How does an antibody grip a helical surface where small and oily side chains lie among long, charged ones? It has to cover the nonpolar parts while leaving each charge either a partner or access to water. The target here is a coil-containing protein from an unclassified Caudoviricetes phage, and the binder is an antibody Fv. Every structure is a model, and every change in binding is predicted rather than measured.

The target sequence is: MSLENEIKELRASIITLTEVIANMQNAATTVEVGKAEKKKKSVETVTEQESSTKSKTVVATAKTHEDLKATCLKVARAADGNKAKVKAVLADYYAVKASDVPSDKIAEVIEKVEAI

The starting heavy (VH) and light (VL) chains are: VH: EVQLVESGGGLVQPGGSLRLSCAASGFTLRGNLIHWVRQAPGKGLEWVARIFPIISWLNYADSVKGRFTISADTSKNTAYLQMNSLRAEDTAVYYCAREFWDLTDDDSIYWGQGTLVTVSS VL: DIQMTQSPSSLSASVGDRVTITCRASQDIKDDLAWYQQKPGKAPKLLIYSARDLSSGVPSRFSGSGSGTDFTLTISSLQPEDFATYYCQQDYSTLYTFGQGTKVEIK

Predicted complex (target, then binder):
Amino acid sequence: MSLENEIKELRASIITLTEVIANMQNAATTVEVGKAEKKKKSVETVTEQESSTKSKTVVATAKTHEDLKATCLKVARAADGNKAKVKAVLADYYAVKASDVPSDKIAEVIEKVEAI
Amino acid sequence: EVQLVESGGGLVQPGGSLRLSCAASGFTLRGNLIHWVRQAPGKGLEWVARIFPIISWLNYADSVKGRFTISADTSKNTAYLQMNSLRAEDTAVYYCAREFWDLTDDDSIYWGQGTLVTVSS
Amino acid sequence: DIQMTQSPSSLSASVGDRVTITCRASQDIKDDLAWYQQKPGKAPKLLIYSARDLSSGVPSRFSGSGSGTDFTLTISSLQPEDFATYYCQQDYSTLYTFGQGTKVEIK
Repeated sequence: MSLENEIKELRASIITLTEVIANMQNAATTVEVGKAEKKKKSVETVTEQESSTKSKTVVATAKTHEDLKATCLKVARAADGNKAKVKAVLADYYAVKASDVPSDKIAEVIEKVEAI
Repeated sequence: EVQLVESGGGLVQPGGSLRLSCAASGFTLRGNLIHWVRQAPGKGLEWVARIFPIISWLNYADSVKGRFTISADTSKNTAYLQMNSLRAEDTAVYYCAREFWDLTDDDSIYWGQGTLVTVSS
Repeated sequence: DIQMTQSPSSLSASVGDRVTITCRASQDIKDDLAWYQQKPGKAPKLLIYSARDLSSGVPSRFSGSGSGTDFTLTISSLQPEDFATYYCQQDYSTLYTFGQGTKVEIK
């Protein structure tokens, strides 16, 4: 019982990645692609959805400060000590809070936070 | 206005069950960490459980593992604490709270006013 | 679990006094410490986060200091509305824990 619970906790990162794919499914992203006749159901991968449906059906949307805040919260609470690592990434961009990150750096910072 | 309202407390016998609700308004529960924290009469605060609904991530204090289940219904913007196999030491005021996050602009934490659970013969 | 030990358990003080409350963590928690104020019959109220940062609307007479394992809450000039119980809490671990509380009473 406790062993299997621990494995589930440790696999939280895998489950999180799977749920990020489901999140992209969410259509919370802004989609304006020429989803013409390929307007299929969305792809479940993080990479995504409707645009150039061949292989990268990911709908590219601009990331927002709210997206960065959500990513920071998720990663900071995923493991002991992760809050300090998230703070360090923000500090590399001279930011104390997610809202301090310049809008054109948001996607880059999200990627670095997710790599923690 | 951000608000959390707990309900479902009451008197229950040892071994019984009770389900608490935490109705949120003024913010979307799905994207926030929600906690249950309890306080026995005349005692300090004890963290009980947390849920991050967007990823179905949850954690429990050791004192309640196997007996309590936290959940959320995002369509009703409400979190729940199902408490089974209740013991006298579970007697407390139960608060729900939204996580404060110091890396965001929202530096307010919101606690509900609490709901009393009494476990007694 | 990370144990949080507050000292003292209670104290008596007069309006205008400087009050100091300490909190010790059983391991290094960096700056991941919060202080809460609770009055009887009310929910706790956040005062300090990240060891030293004042929550919105909290009077400047409250301050926090420390890092690692040893932390201090200071009330520079105690006011009538400050008689309450104070708790520290660590959010370094995924399993949050609180100190046992410090009751500040009127002398």

Numbering runs sequentially along each chain, not by an antibody scheme, and binder residues are labelled heavy or light. Each trial is built on and compared with the baseline, the best design so far. At first this is the starting Fv, which has no reliable placement on the target.

In the first trial, heavy F100V with light S50T makes predicted binding weaker. The pair shrinks an aromatic side chain in CDR-H3 and adds a methyl group in CDR-L2. Neither version docks convincingly, so contacts cannot explain the loss, and the baseline stays.

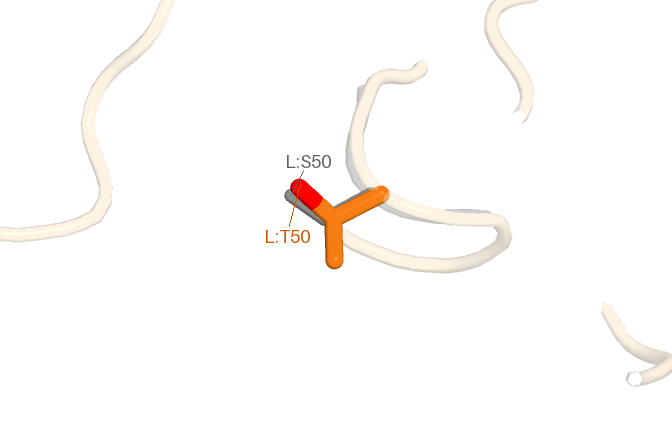
Light S50T, with no target residue near enough to draw; close-ups show old side chains in gray, new ones in orange and target residues in blue. The close-ups each come from a single predicted structure, whose polar contacts are dashed; only those that persist from model to model count as bonds in the text.

Light Y49L with light S93R is expected to leave binding as is. Framework light L49 finds no lasting contact, while light R93 in CDR-L3 rests against target A79 and forms a salt bridge with target D80. A sensible charge pair need not improve the whole design, and neither substitution is kept.

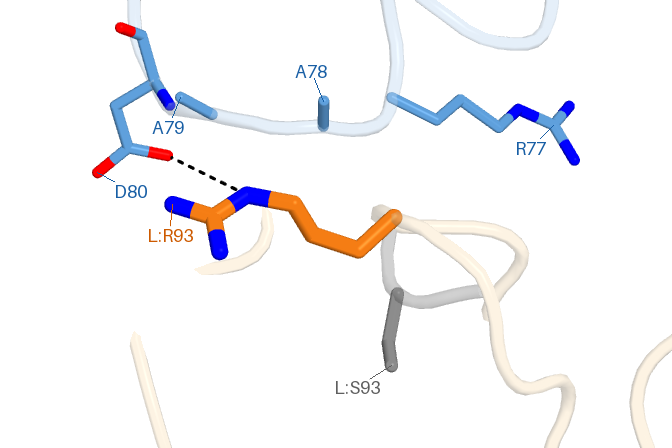
Light S93R with target R77, A78, A79 and D80.

The predicted outcome for heavy F52Y, heavy N59K and light Y96Q, set against the baseline, is a wash. They add a hydroxyl and a positive charge to CDR-H2 and remove a ring from CDR-L3. The placement remains uncertain, and the set is dropped.

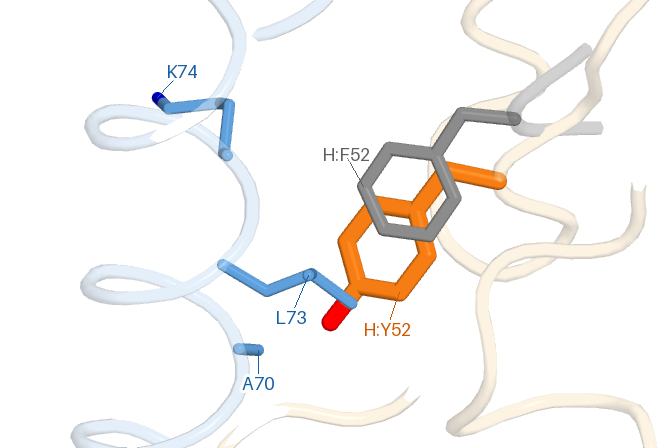
Heavy F52Y with target A70, L73 and K74.

Adding light D32L and light D91S to the binder should make binding weaker. Acids disappear from CDR-L1 and CDR-L3, which could be costly against a lysine-rich target, but there is no dependable pose to support that inference. Both aspartates stay.

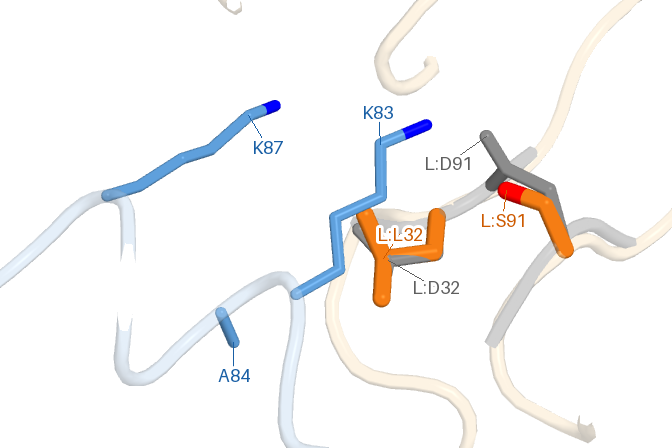
Light D91S and D32L with target K83, A84 and K87.

For heavy N59A with light Y96A, the computed result is parity with the baseline. Trimming these CDR-H2 and CDR-L3 side chains to methyl groups leaves the docking unresolved, so it says little about their worth in a formed interface. The baseline is unchanged.

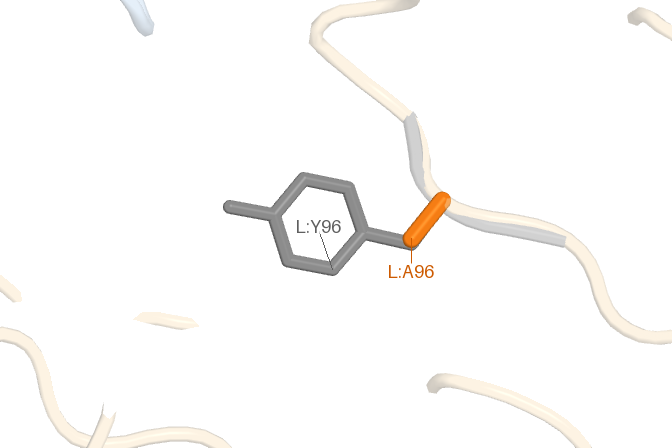
Light Y96A, with no target residue near enough to draw.

Should heavy L33W, heavy D105E and light S93T be made, recognition of the target is predicted to continue much as before. All enlarge a side chain, in CDR-H1, CDR-H3 and CDR-L3 respectively, but the extra bulk yields no trustworthy pose. None is retained from this trial.

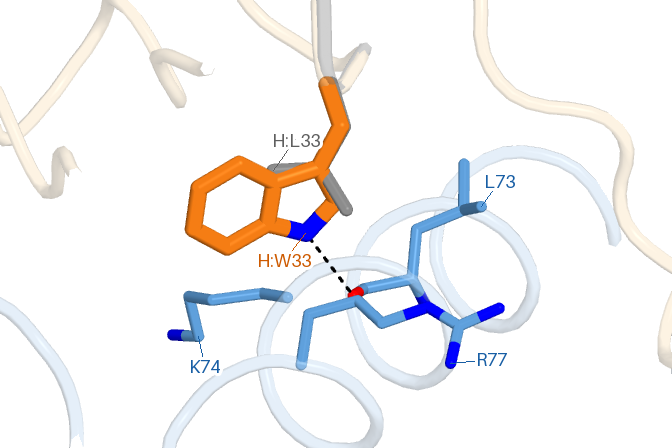
Heavy L33W with target L73, K74 and R77.

Heavy L33F with light S93T makes modelled binding no different. A smaller ring in CDR-H1, with the same threonine in CDR-L3, again leaves the Fv without a settled position, and the pair is set aside.

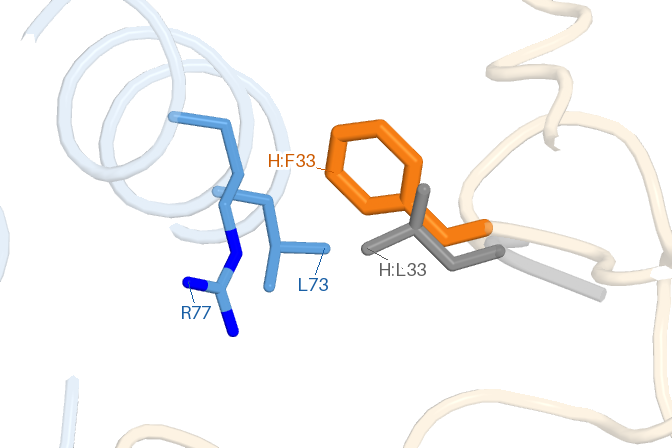
Heavy L33F with target L73 and R77.

Heavy D102Y with light S50Q is expected to leave binding about where it is. An acid in CDR-H3 becomes aromatic, and a CDR-L2 serine becomes a longer amide. No contacts can be assigned with confidence, and the starting Fv remains the baseline.

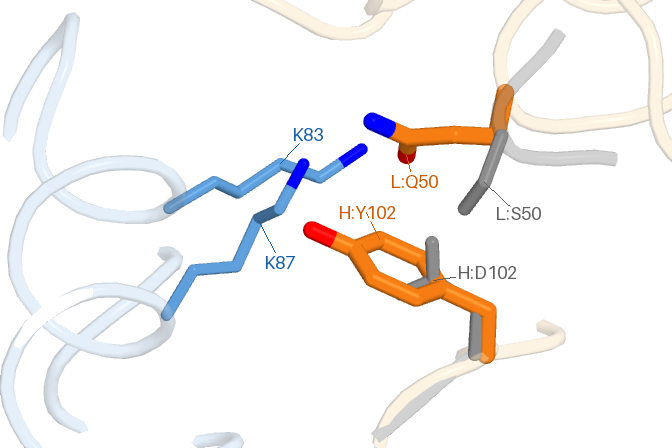
Heavy D102Y and light S50Q with target K83 and K87.

For heavy D102E with heavy L103F, the predicted outcome is a large gain over the baseline. The Fv now has a defined pose. In CDR-H3, heavy E102 forms salt bridges with target K83 and K87 and lies along K87. Heavy F103 packs against target V86, K87 and L90, and its backbone hydrogen-bonds to that of target A98.

Glutamate keeps the charge of aspartate but reaches one methylene farther, which may bring the lysines within range, while phenylalanine offers nonpolar residues a broader face than leucine does. The trial cannot divide the credit between them. Both enter the baseline.

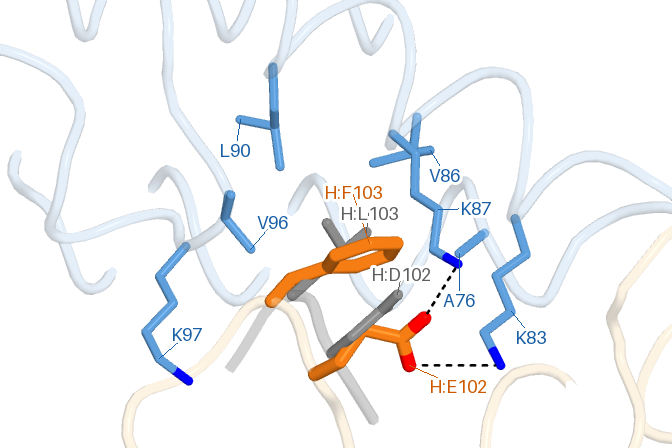
Heavy L103F and D102E with target A76, K83, V86, K87, L90, V96 and K97.

Adding heavy L33W and heavy W101F should make binding much tighter. Heavy L33 already touches target L73 and R77; tryptophan keeps that packing and adds a hydrogen bond to the L73 backbone, something a leucine side chain cannot do. In CDR-H3, heavy W101 covers target C72, L73 and A76, whereas the smaller F101 gives up C72 and adds R77 and K83. The pose shifts, moving heavy W57 from target R77 to K74 and bringing heavy R50 close to the like charge of R77.

Both substitutions are carried forward. Heavy L33W brought no gain in its earlier combination, so any benefit from it probably depends on the surrounding CDR-H3 residues.

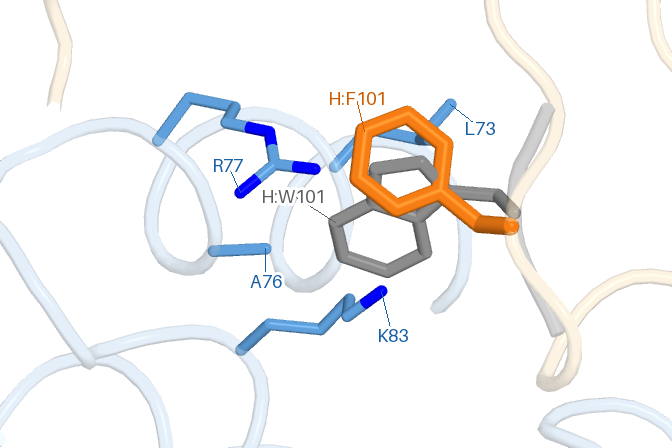
Heavy W101F with target L73, A76, R77 and K83.

For the variant with heavy R30K, L58I and D105M, the computed result is a large loss relative to the baseline. Heavy positions 30 in CDR-H1 and 58 in CDR-H2 make no steady contact before or after. In CDR-H3, heavy D105 hydrogen-bonds to target S99, while M105 instead makes a backbone hydrogen bond to target K97. As the pose moves, heavy T104 loses its own bond to K97, and light D91 stops packing on target R77. A disturbed CDR-H3 is a plausible cause, though indirect effects of the other substitutions remain possible. All are discarded.

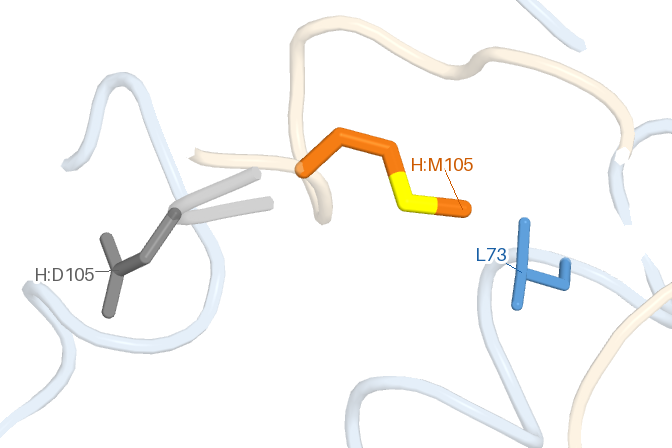
Heavy D105M with target L73.

Should heavy F52Y, W57D and T104I be made, recognition is predicted to deteriorate. Heavy Y52 touches target L73 and K74 just as phenylalanine does. Heavy W57 lies against target K74 and A78, but D57 makes no stable contact, despite carrying the charge opposite to lysine. Heavy I104 still touches target K69 and adds L73, yet lacks threonine's backbone hydrogen bond to target K97. In the shifted pose, heavy D105 and D106 engage K97 instead. The lost tryptophan surface and rearranged loop may outweigh those additions, and the baseline holds.

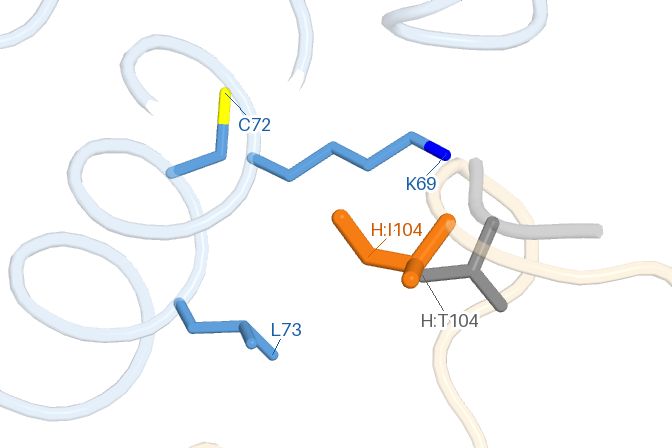
Heavy T104I with target K69, C72 and L73.

Heavy W33M, T104M and D105W make predicted binding far weaker. They replace the residues that hydrogen-bond to target L73, K97 and S99 with largely nonpolar alternatives, and the model no longer places the Fv reliably. Greater hydrophobicity seems a poor exchange for those specific contacts, although no single substitution can be blamed. None is adopted.

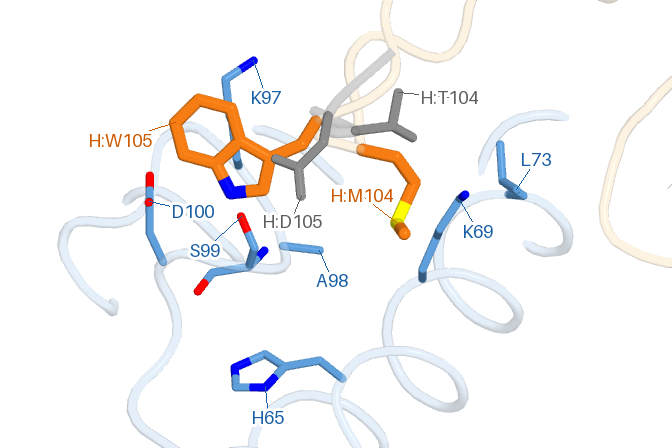
Heavy D105W and T104M, overlaid on the earlier pose, with target H65, K69, L73, K97, A98, S99 and D100.

Heavy F52Y with light K30G and T94I is expected to improve binding. In CDR-L3, light I94 preserves threonine's backbone hydrogen bond to target D80 and adds packing against target R77 and A79. Exchanging a hydroxyl for more hydrocarbon plausibly suits the alanine and the arginine's carbon stem. Heavy Y52 retains target K74 but leaves L73, and light position 30 in CDR-L1 has no steady contact as either residue.

The pose adjusts so that light S50 hydrogen-bonds to target K87 and light S93 to target D80, while heavy W33 loses its packing on L73. Heavy F52Y has now appeared in neutral, losing and winning sets, so its own effect is unclear. All three substitutions join the baseline.

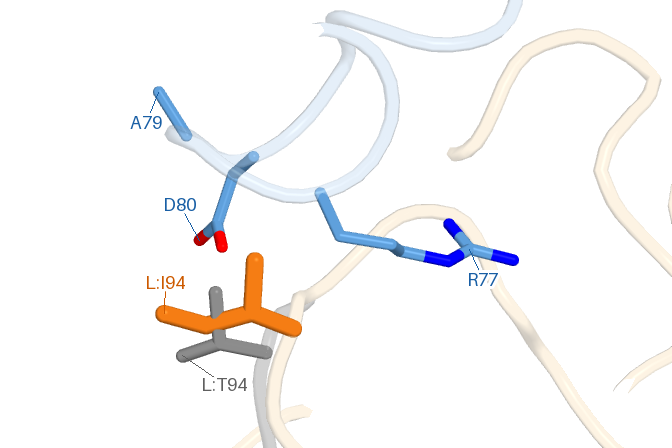
Light T94I with target R77, A79 and D80.

The predicted outcome for heavy E99K with light D32P is a large loss against the baseline. Heavy E99 in CDR-H3 forms a salt bridge with target R77, whereas K99 only grazes it. Light P32 packs on target K83, which the aspartate hardly reaches. The pose shifts, pulling heavy F101 off target A76 and R77 and heavy I55 off target K74. Reversing the charge next to an arginine is the likeliest explanation, though proline may also distort CDR-L1. Neither is kept.

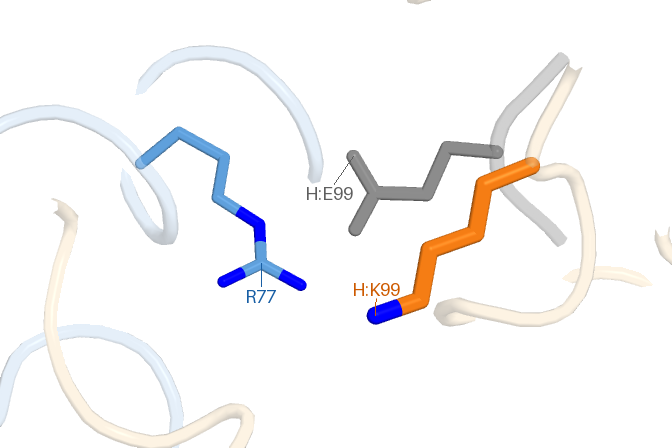
Heavy E99K with target R77.

Adding heavy G31H, heavy F101M and light I94L should make binding weaker. Heavy position 31 in CDR-H1 only brushes the target before and after. Heavy M101 keeps the ring's contacts with target L73, A76 and R77 and adds K83, and light L94 keeps those of isoleucine and adds target V33. In the altered pose, light D32 gains a salt bridge with target K83, while heavy E102 stops packing on K83 and light S93 loses its bond to target D80. These contacts do not clearly explain the loss, though flexible methionine may fit less firmly than a ring. The baseline stands.

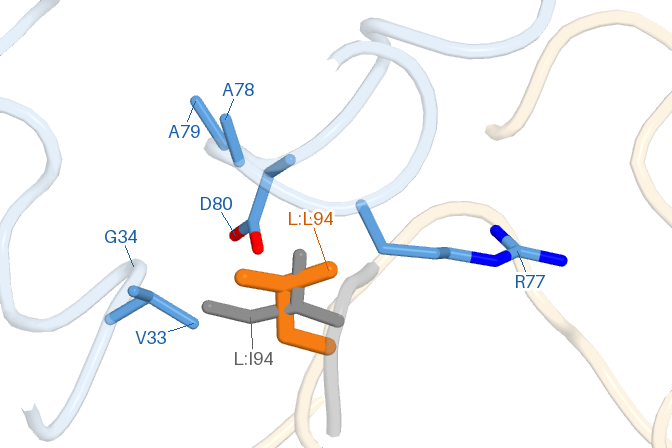
Light I94L with target V33, G34, R77, A78, A79 and D80.

The best design overall comes from the fourteenth trial. It carries heavy L33W, F52Y, W101F, D102E and L103F with light K30G and T94I, has a confidently modelled interface, and is predicted to bind far better than the starting Fv.

Its sequences are: VH: EVQLVESGGGLVQPGGSLRLSCAASGFTLRGNWIHWVRQAPGKGLEWVARIYPIISWLNYADSVKGRFTISADTSKNTAYLQMNSLRAEDTAVYYCAREFFEFTDDDSIYWGQGTLVTVSS VL: DIQMTQSPSSLSASVGDRVTITCRASQDIGDDLAWYQQKPGKAPKLLIYSARDLSSGVPSRFSGSGSGTDFTLTISSLQPEDFATYYCQQDYSILYTFGQGTKVEIK

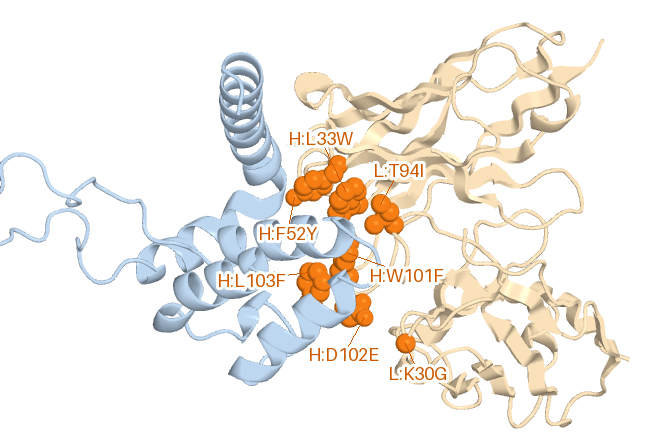
The final complex, with the target in pale blue, the binder in pale orange and side chains that differ from the start as orange spheres.

The predictions favor an aromatic core supported by well-placed acids, with the caution that substitutions were only assessed in groups. Heavy F103 covers target C72, L73, A76, V86 and L90, and heavy F101 spans L73, A76 and R77. Heavy W33 supplies a large ring against target R77 and a hydrogen bond to the L73 backbone, while heavy Y52, I55 and W57 offer broad or nonpolar surfaces to target K74. Among the acids, heavy E99 pairs with target R77, heavy E102 with K83 and K87, and light D91 with R77 and K83.

Around that core, the models favor small polar residues at heavy 104 and 105, beside target K97 and S99, and at light 50 and 93, beside target K87 and D80. A branched hydrophobe, isoleucine, suits light 94 against target R77 and A79. The predictions argue against a positive charge at heavy 99, stripping the light-chain acids, exchanging the rings at heavy 33, 57 and 101 for nonaromatic side chains, and putting bulky hydrophobes at heavy 104 and 105.